A lone phenylalanine, the only aromatic residue of the site, sat in a hydrophobic helical stripe bordered mostly by acidic side chains. It belonged to the target, a signal peptide binding domain-containing protein from Prochlorococcus. All structures and effects on binding described here were predicted by computer, not measured at the bench.

Target sequence: MEELTYKDLSNKELDTLKDMYISSRVNSMTETDLRKFVKEIIIDQIKGTVGNAEEKEAWEEIKDHFSEDLSTKILEVKEKCNKNPKVEQKSQEEIEFDRRLGLLKQQQEDESSKDMW

Starting minibinder, 73 residues: SGIDDLFREARAAVERSGSRELGRLLAILMEMNMRLRARARGGDPRERERYERFRRRSMIALMAVYMILMRSS

The two are predicted to dock like this:
């Protein structure tokens, strides 16, 4: 017996199956999944711009978000891009990992100075 | 129901639960919705299409907020 394909369903049946699939995926989303999904929404709105008008709108949103800090952020960007053109901004997860790693290295140095000697 | 109904339901659920993380995600979507909708109402078809793309995805996210909180209660 051949496998069923989408061609074996009417348009209404297929649409219903699609709705069931969407509901199933939403119902199983974790908070982590949702955070990633919201990030994708923001990425689309800010980096998925098409043409000059959308680019200006994304810029206005960035300006409003950083507000008085915008000048400082621009200087930080120019410093990073001029000295390290290949450096990408770290995710929040990478920032936290680096912070924890630094704490562990400091603890090891402290224990070494206190070691049996 | 429309996006405003989904925001209202998700907001009420967040307030009942006290979830800080879901509250922050909801606040992000609310701010974006207010800004993008206001621009779309200016009549530019490109702004309207940009808002409709956002609106469709954000409605899915709002349903997920509600369902996550219902599973925890």
């Amino acid at each position: 017996m051949e496998e069923l394909t989408y061609k074996d369903l009417s348009n209404k049946e297929l649409d219903t199956l699609k709705d069931m699939y969407i509901s199933s995926r939403v119902n199983s989303m974790t908070e982590t999944d949702l955070r990633k999904f919201v990030k994708e929404i923001i990425i689309d709105q800010i980096k998925g711009t098409v043409g000059n008008a959308e680019e200006k709108e994304a810029w206005e949103e960035i300006k409003d978000h950083f507000s008085e800090d915008l000048s400082t952020k621009i200087l930080e960007v120019k410093e990073k891009c001029n000295k390290n053109p290949k450096v990408e901004q770290k995710s929040q997860e990478e920032i936290e990992f680096d912070r924890r790693l630094g704490l562990l290295k400091q603890q090891q140095e402290d224990e070494s100075s206190k070691d049996m000697w | 129901s429309g996006i405003d109904d989904l925001f209202r339901e998700a907001r009420a659920a967040v307030e009942r639960s006290g979830s800080r993380e879901l509250g922050r995600l909801l606040a992000i979507l609310m701010e974006m919705n207010m800004r993008l909708r206001a621009r779309a109402r200016g009549g530019d078809p490109r702004e309207r299409e940009r808002y409709e793309r956002f609106r469709r995805r954000s409605m899915i996210a709002l349903m997920a907020v509600y369902m996550i909180l219902m599973r925890s209660s």

The binder met the site with its second and third helices. Each step made two replacements in the working design, the best binder so far, and was compared with it.

## Step 1: positions 50 and 68

The first replacements were Arg50 to Leu and Ile68 to Met. Arg50 had hydrogen-bonded to target Gln45 and formed a salt bridge with target Glu57, while Ile68 lay against target Leu34. The variant was a far poorer predicted binder and was dropped. It had no reliable pose. Leucine cannot make arginine's polar bonds, but either replacement could have been responsible.

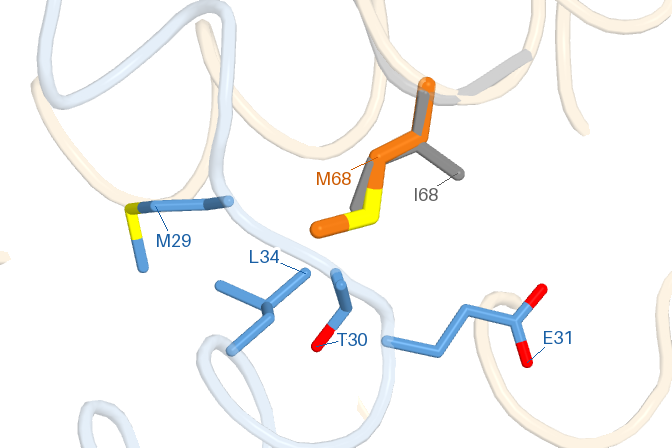
Ile68 to Met, overlaid on the earlier pose near target Met29, Thr30, Glu31 and Leu34, with the old side chain gray, the new orange and the target blue. Only one of the repeated predictions is pictured each time, with dashes for its possible hydrogen bonds; the text follows the consensus of the predictions, so the two can differ.

## Step 2: positions 28 and 53

Ile28 to Phe altered a contact with target Ile42, and Arg53 to Asn a salt bridge with target Asp44. The predicted effect was strongly negative, and the starting design stayed. The binder could not be placed with confidence; crowding by the ring and loss of the charge were both plausible causes.

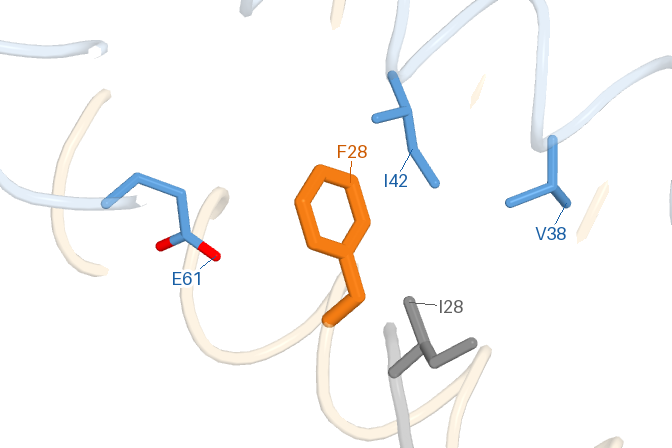
Ile28 to Phe, with target Val38, Ile42 and Glu61.

## Step 3: positions 54 and 58

Phe54 to Glu came with Ser58 to Phe. Phe54 had rested on target Ile41, which Ser58 only grazed. The pair was expected to reduce affinity greatly and was rejected. No dependable pose emerged. A carboxylate probably suited this hydrophobic spot poorly, and the relocated ring may have lacked room.

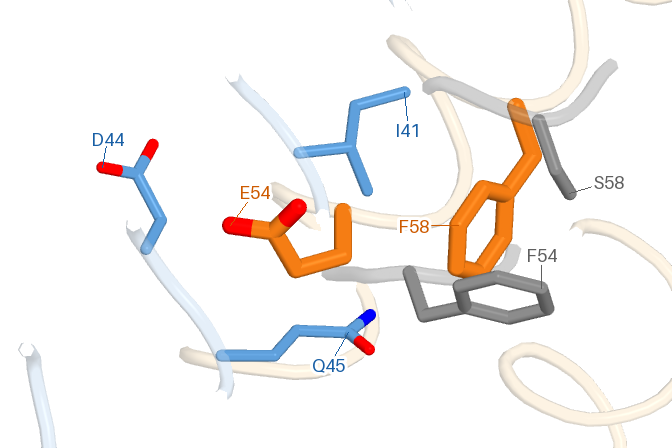
Phe54 to Glu and Ser58 to Phe, near target Ile41, Asp44 and Gln45.

## Step 4: positions 21 and 29

The second helix received Glu21 to Asn and Leu29 to Phe. Glu21 had paired with target Arg35 while lying near the like-charged target Glu31; Leu29 touched target Val38. Predicted to bind far more weakly, this variant was also discarded. Its placement was uncertain, so a clash from the larger ring remained conjecture.

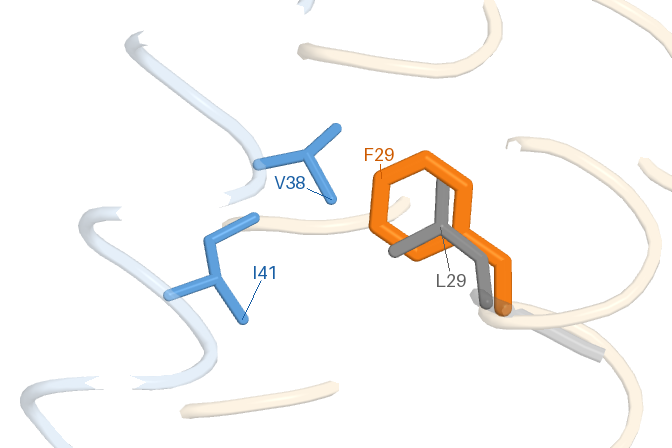
Leu29 to Phe, overlaid on the earlier pose beside target Val38 and Ile41.

## Step 5: positions 47 and 58

Next came Glu47 to His and Ser58 to Ala. Glu47 had sat close to another acid, target Glu57, and Ser58 at the edge of target Ile41. The result was a better predicted binder and became the working design. His47 hydrogen-bonded to target Glu57, while Ala58 remained a marginal contact. Exchanging repulsion for a bond was the likely benefit, although alanine's preference for helices may have contributed.

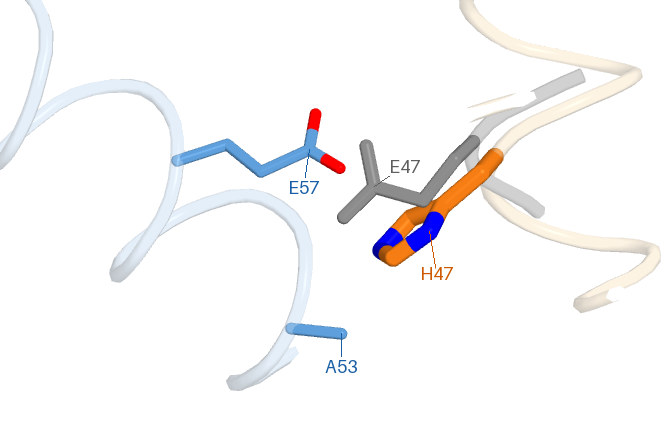
Glu47 to His, with target Ala53 and Glu57.

## Step 6: positions 67 and 72

Met67 to Ala shortened a side chain lying on target Val26, and Ser72 to Gln lengthened one with no steady partner. Together they were expected to enhance affinity, and both were kept. Ala67 only brushed target Val26 and Asn27, as Gln72 did target Glu31. Farther off, binder Arg39 gained a hydrogen bond to the backbone of target Glu57. The binder may have settled differently, since the local contacts explained little.

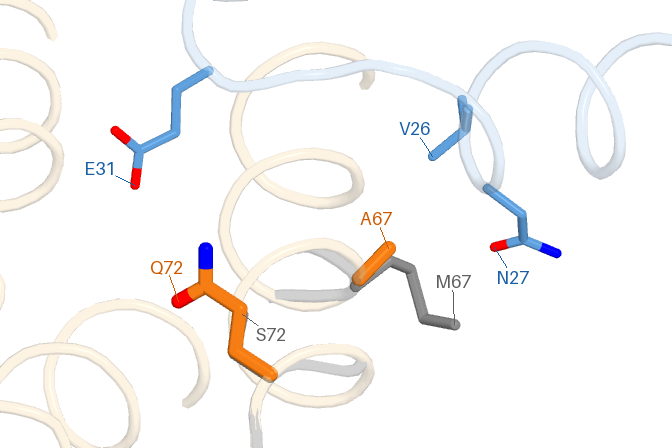
Met67 to Ala and Ser72 to Gln near target Val26, Asn27 and Glu31, with the old binder overlaid on the new pose.

## Step 7: positions 35 and 36

In the binder, Arg35 to Gln accompanied Leu36 to Asn. The arginine had touched target Glu61 and paired with target Asp64, while the leucine by now scarcely reached target Gln45. The predicted effect was neutral, and neither was adopted. Gln35 lost the salt bridge, and Asn36 hydrogen-bonded to target Gln45, so gains and losses may have cancelled.

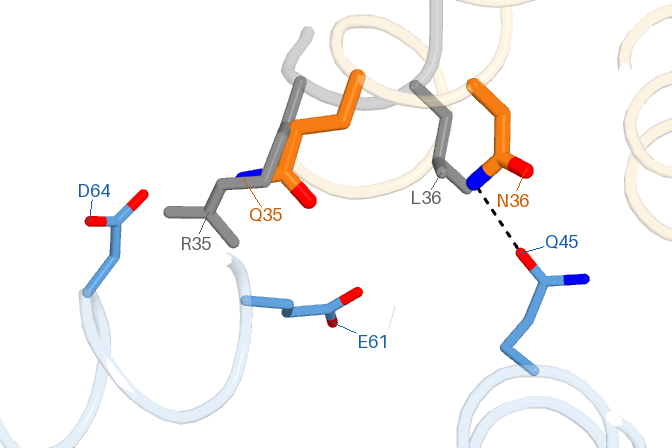
Binder Arg35 to Gln and Leu36 to Asn, with target Gln45, Glu61 and Asp64.

## Step 8: positions 2 and 15

Gly2 to Ser fell in the opening loop and Glu15 to Arg in the first helix, neither in steady contact with the target. Predicted binding was about the same, so the working design stood. The new side chains also found no partner, which probably explained the tolerance.

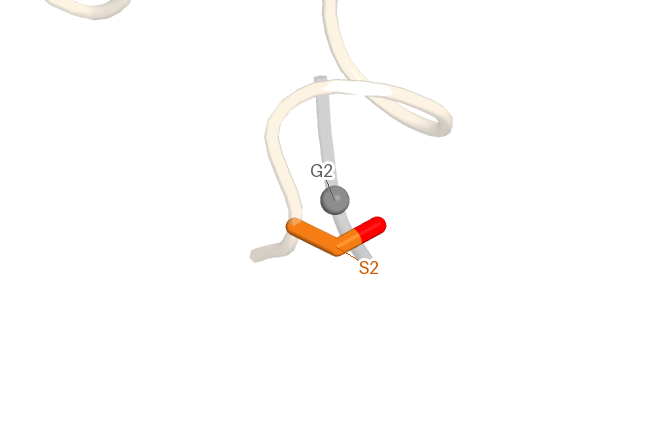
Gly2 to Ser, with no target residue close enough to draw.

## Step 9: positions 36 and 46

This step combined Leu36 to His with Arg46 to Met. Leu36 had skimmed target Gln45, and Arg46 had leaned on target Ala53. The pair was expected to leave affinity essentially unchanged and was not retained. Met46 lay against target Glu54, and His36 hydrogen-bonded to target Gln45. As with Asn36, binder Arg50 lost its bond to that glutamine's side chain, suggesting a mere exchange of partners.

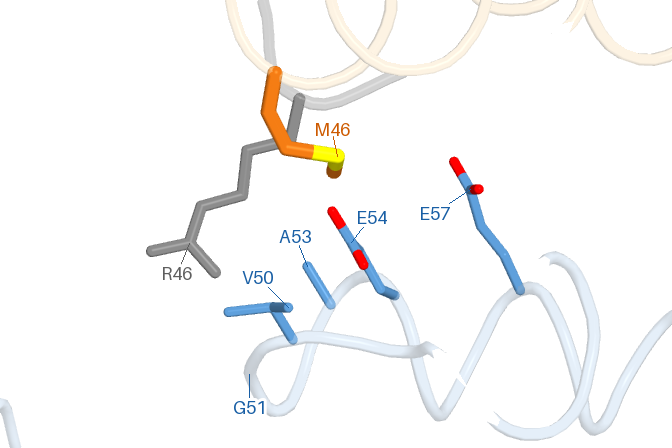
Arg46 to Met, near target Ala53, Glu54 and Glu57.

## Step 10: positions 50 and 67

Arg50 to Thr was joined by Ala67 to His. Arg50 had engaged target Gln45, Glu54 and Glu57, whereas Ala67 hardly met target Val26 and Asn27. The variant was predicted to bind more weakly and was set aside. Thr50 hydrogen-bonded to target Glu54, and His67 touched target Val26 and bonded to target Asn27. These contacts apparently could not make up for arginine's reach and charge.

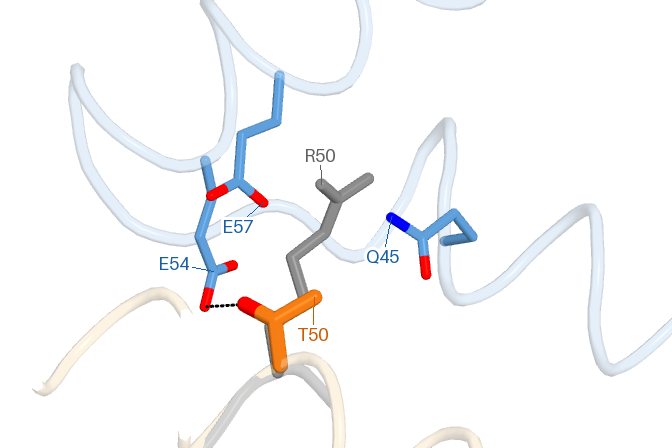
Arg50 to Thr near target Gln45, Glu54 and Glu57, with the old binder overlaid on the new pose.

## Step 11: positions 61 and 67

Two alanines changed, Ala61 to Val and Ala67 to Pro. The first had sat against target Phe37, the second at the fringe of target Val26 and Asn27. The predicted effect was large and negative, and both alanines stayed. Val61 reached target Leu34, Phe37 and Val38, but binder Leu22 and Leu25 lost packing. Valine may have wedged the helices apart, and proline may have distorted the third helix.

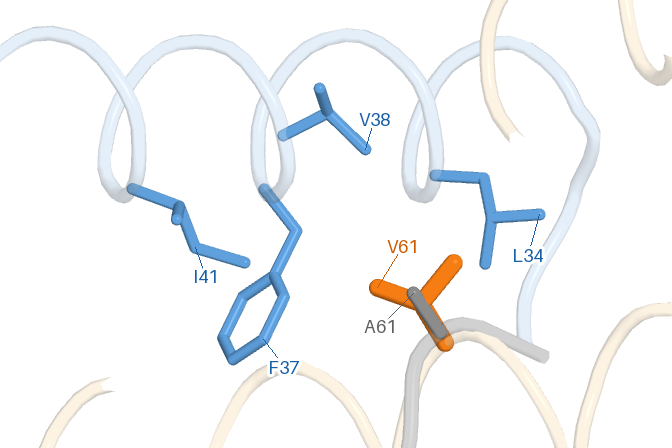
Ala61 to Val, among target Leu34, Phe37, Val38 and Ile41.

## Step 12: positions 32 and 68

The replacements were Met32 to Ser and Ile68 to Asn. Met32 had covered target Ile42 and Gln45, and Ile68 had nestled among target Met29, Thr30, Glu31 and Leu34. A much poorer predicted binder resulted and was rejected. Ser32 scarcely reached target Gln45, and Asn68 hydrogen-bonded to the backbone of target Met29, probably a poor return for the lost hydrophobic packing.

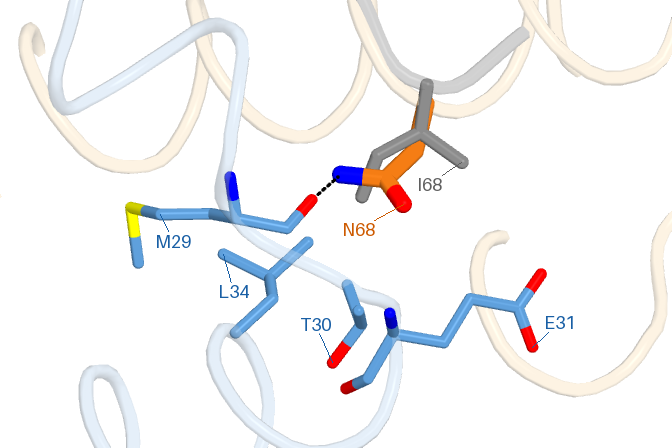
Ile68 to Asn, with target Met29, Thr30, Glu31 and Leu34.

## Step 13: positions 44 and 69

Asp44 to Ser, in a binder loop, came with Leu69 to Ala in the third helix. Neither old residue had a lasting target contact. The variant was predicted to bind more tightly and became the working design. The new residues also stayed clear of the target, but binder Met32, Leu36 and Arg53 gained packing, while binder Arg35 and Arg50 lost some contacts. Removing a negative charge may have helped against this acidic target, though no direct contact explained the gain.

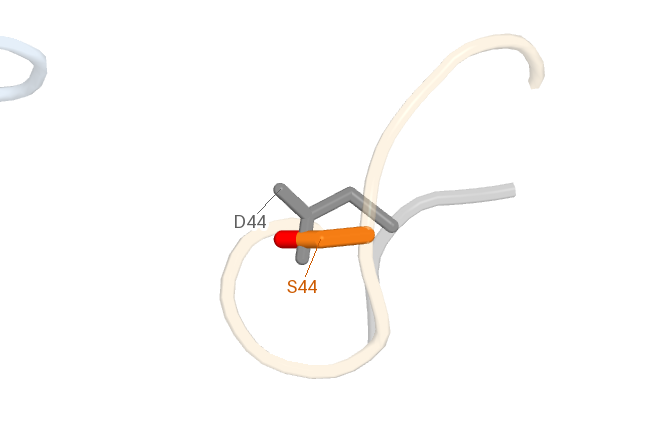
Binder Asp44 to Ser, with the old binder overlaid on the new pose and no target residue near enough to draw.

## Step 14: positions 57 and 71

Arg57 to Lys and Arg71 to Lys both preserved charge. Arg57 had touched target Ile41 and paired with target Asp44; Arg71 had hydrogen-bonded to the backbone of target Asn27 and Met29. The change was expected to reduce affinity and was not kept. Lys57 lost the salt bridge and Lys71 the bond to target Met29, suggesting that arginine's broad guanidinium group mattered beyond its charge.

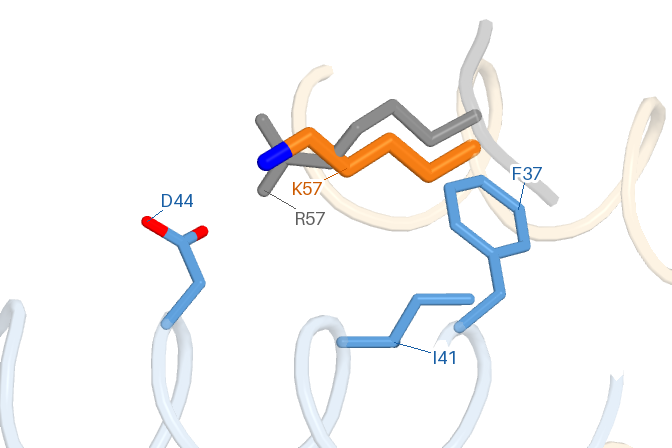
Arg57 to Lys, beside target Phe37, Ile41 and Asp44.

## Step 15: positions 21 and 63

Glu21 to Gly was paired with Met63 to Ser. Glu21 had lain between target Glu31 and Arg35, and Met63 on target Val26. The variant was an equivalent predicted binder, leaving the working design in place. Both new residues made only glancing contact. Relief of repulsion from target Glu31 may have offset the lost salt bridge and packing.

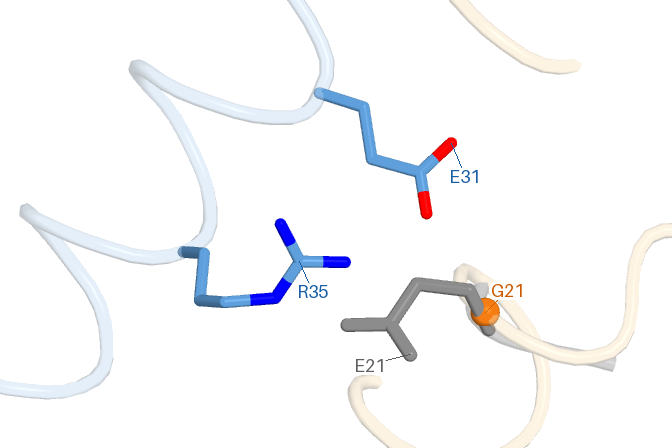
Glu21 to Gly, with target Glu31 and Arg35.

## Step 16: positions 39 and 61

Arg39 to Met changed a residue resting on target Glu57, and Ala61 to Gln one facing target Phe37. The variant was predicted to bind much more weakly and was discarded. It gave no trustworthy pose. Like valine, glutamine may have been too large for position 61, although the lost positive charge could also have counted.

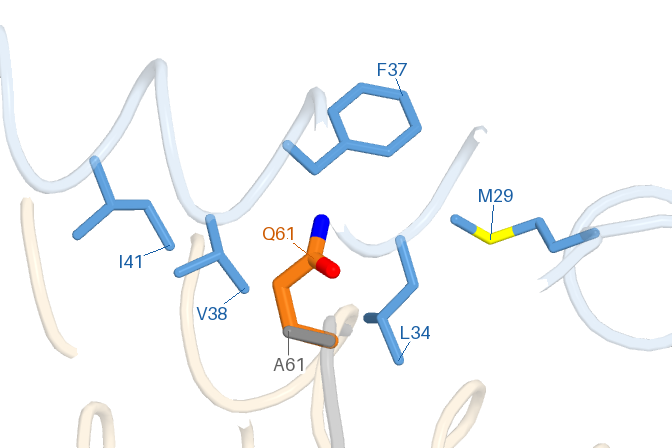
Ala61 to Gln, among target Met29, Leu34, Phe37, Val38 and Ile41.

## The design and its site

The best design was that of step 13, a far better predicted binder than the start. It carried Asp44 to Ser, Glu47 to His, Ser58 to Ala, Met67 to Ala, Leu69 to Ala and Ser72 to Gln, and its interface was modelled with confidence.

Final sequence: SGIDDLFREARAAVERSGSRELGRLLAILMEMNMRLRARARGGSPRHRERYERFRRRAMIALMAVYAIAMRQS

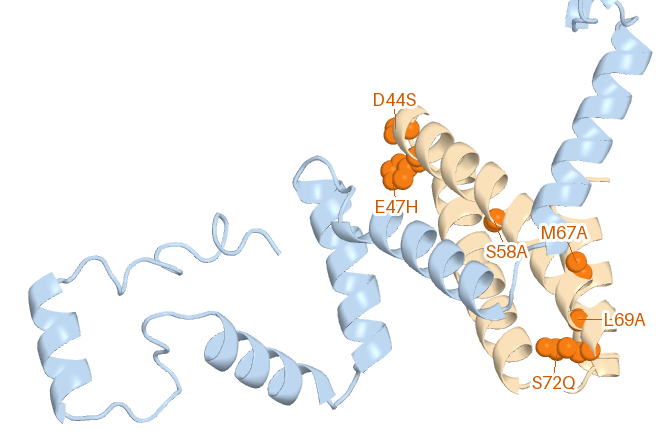
The final complex, with the target pale blue, the binder pale orange and side chains that differ from the start as orange spheres.

Because replacements came in pairs, preferences at single positions remained inferences. The predictions favored hydrophobic cover for target Leu34, Phe37, Val38, Ile41 and Ile42, supplied by binder residues including Leu25, Ile28, Met32, Phe54 and Ile68, with a small alanine at 61. Around this stripe they favored binder arginines: Arg50 at target Glu54 and Glu57, Arg53 and Arg57 at target Asp44, and Arg71 at the target backbone. Histidine suited binder position 47 and alanine 67, while 21, 35, 36, 46 and 63 tolerated change. The predictions argued against an acid facing target Glu57, shorter substitutes for those arginines, proline in the third helix, and polar or bulkier side chains along the hydrophobic stripe.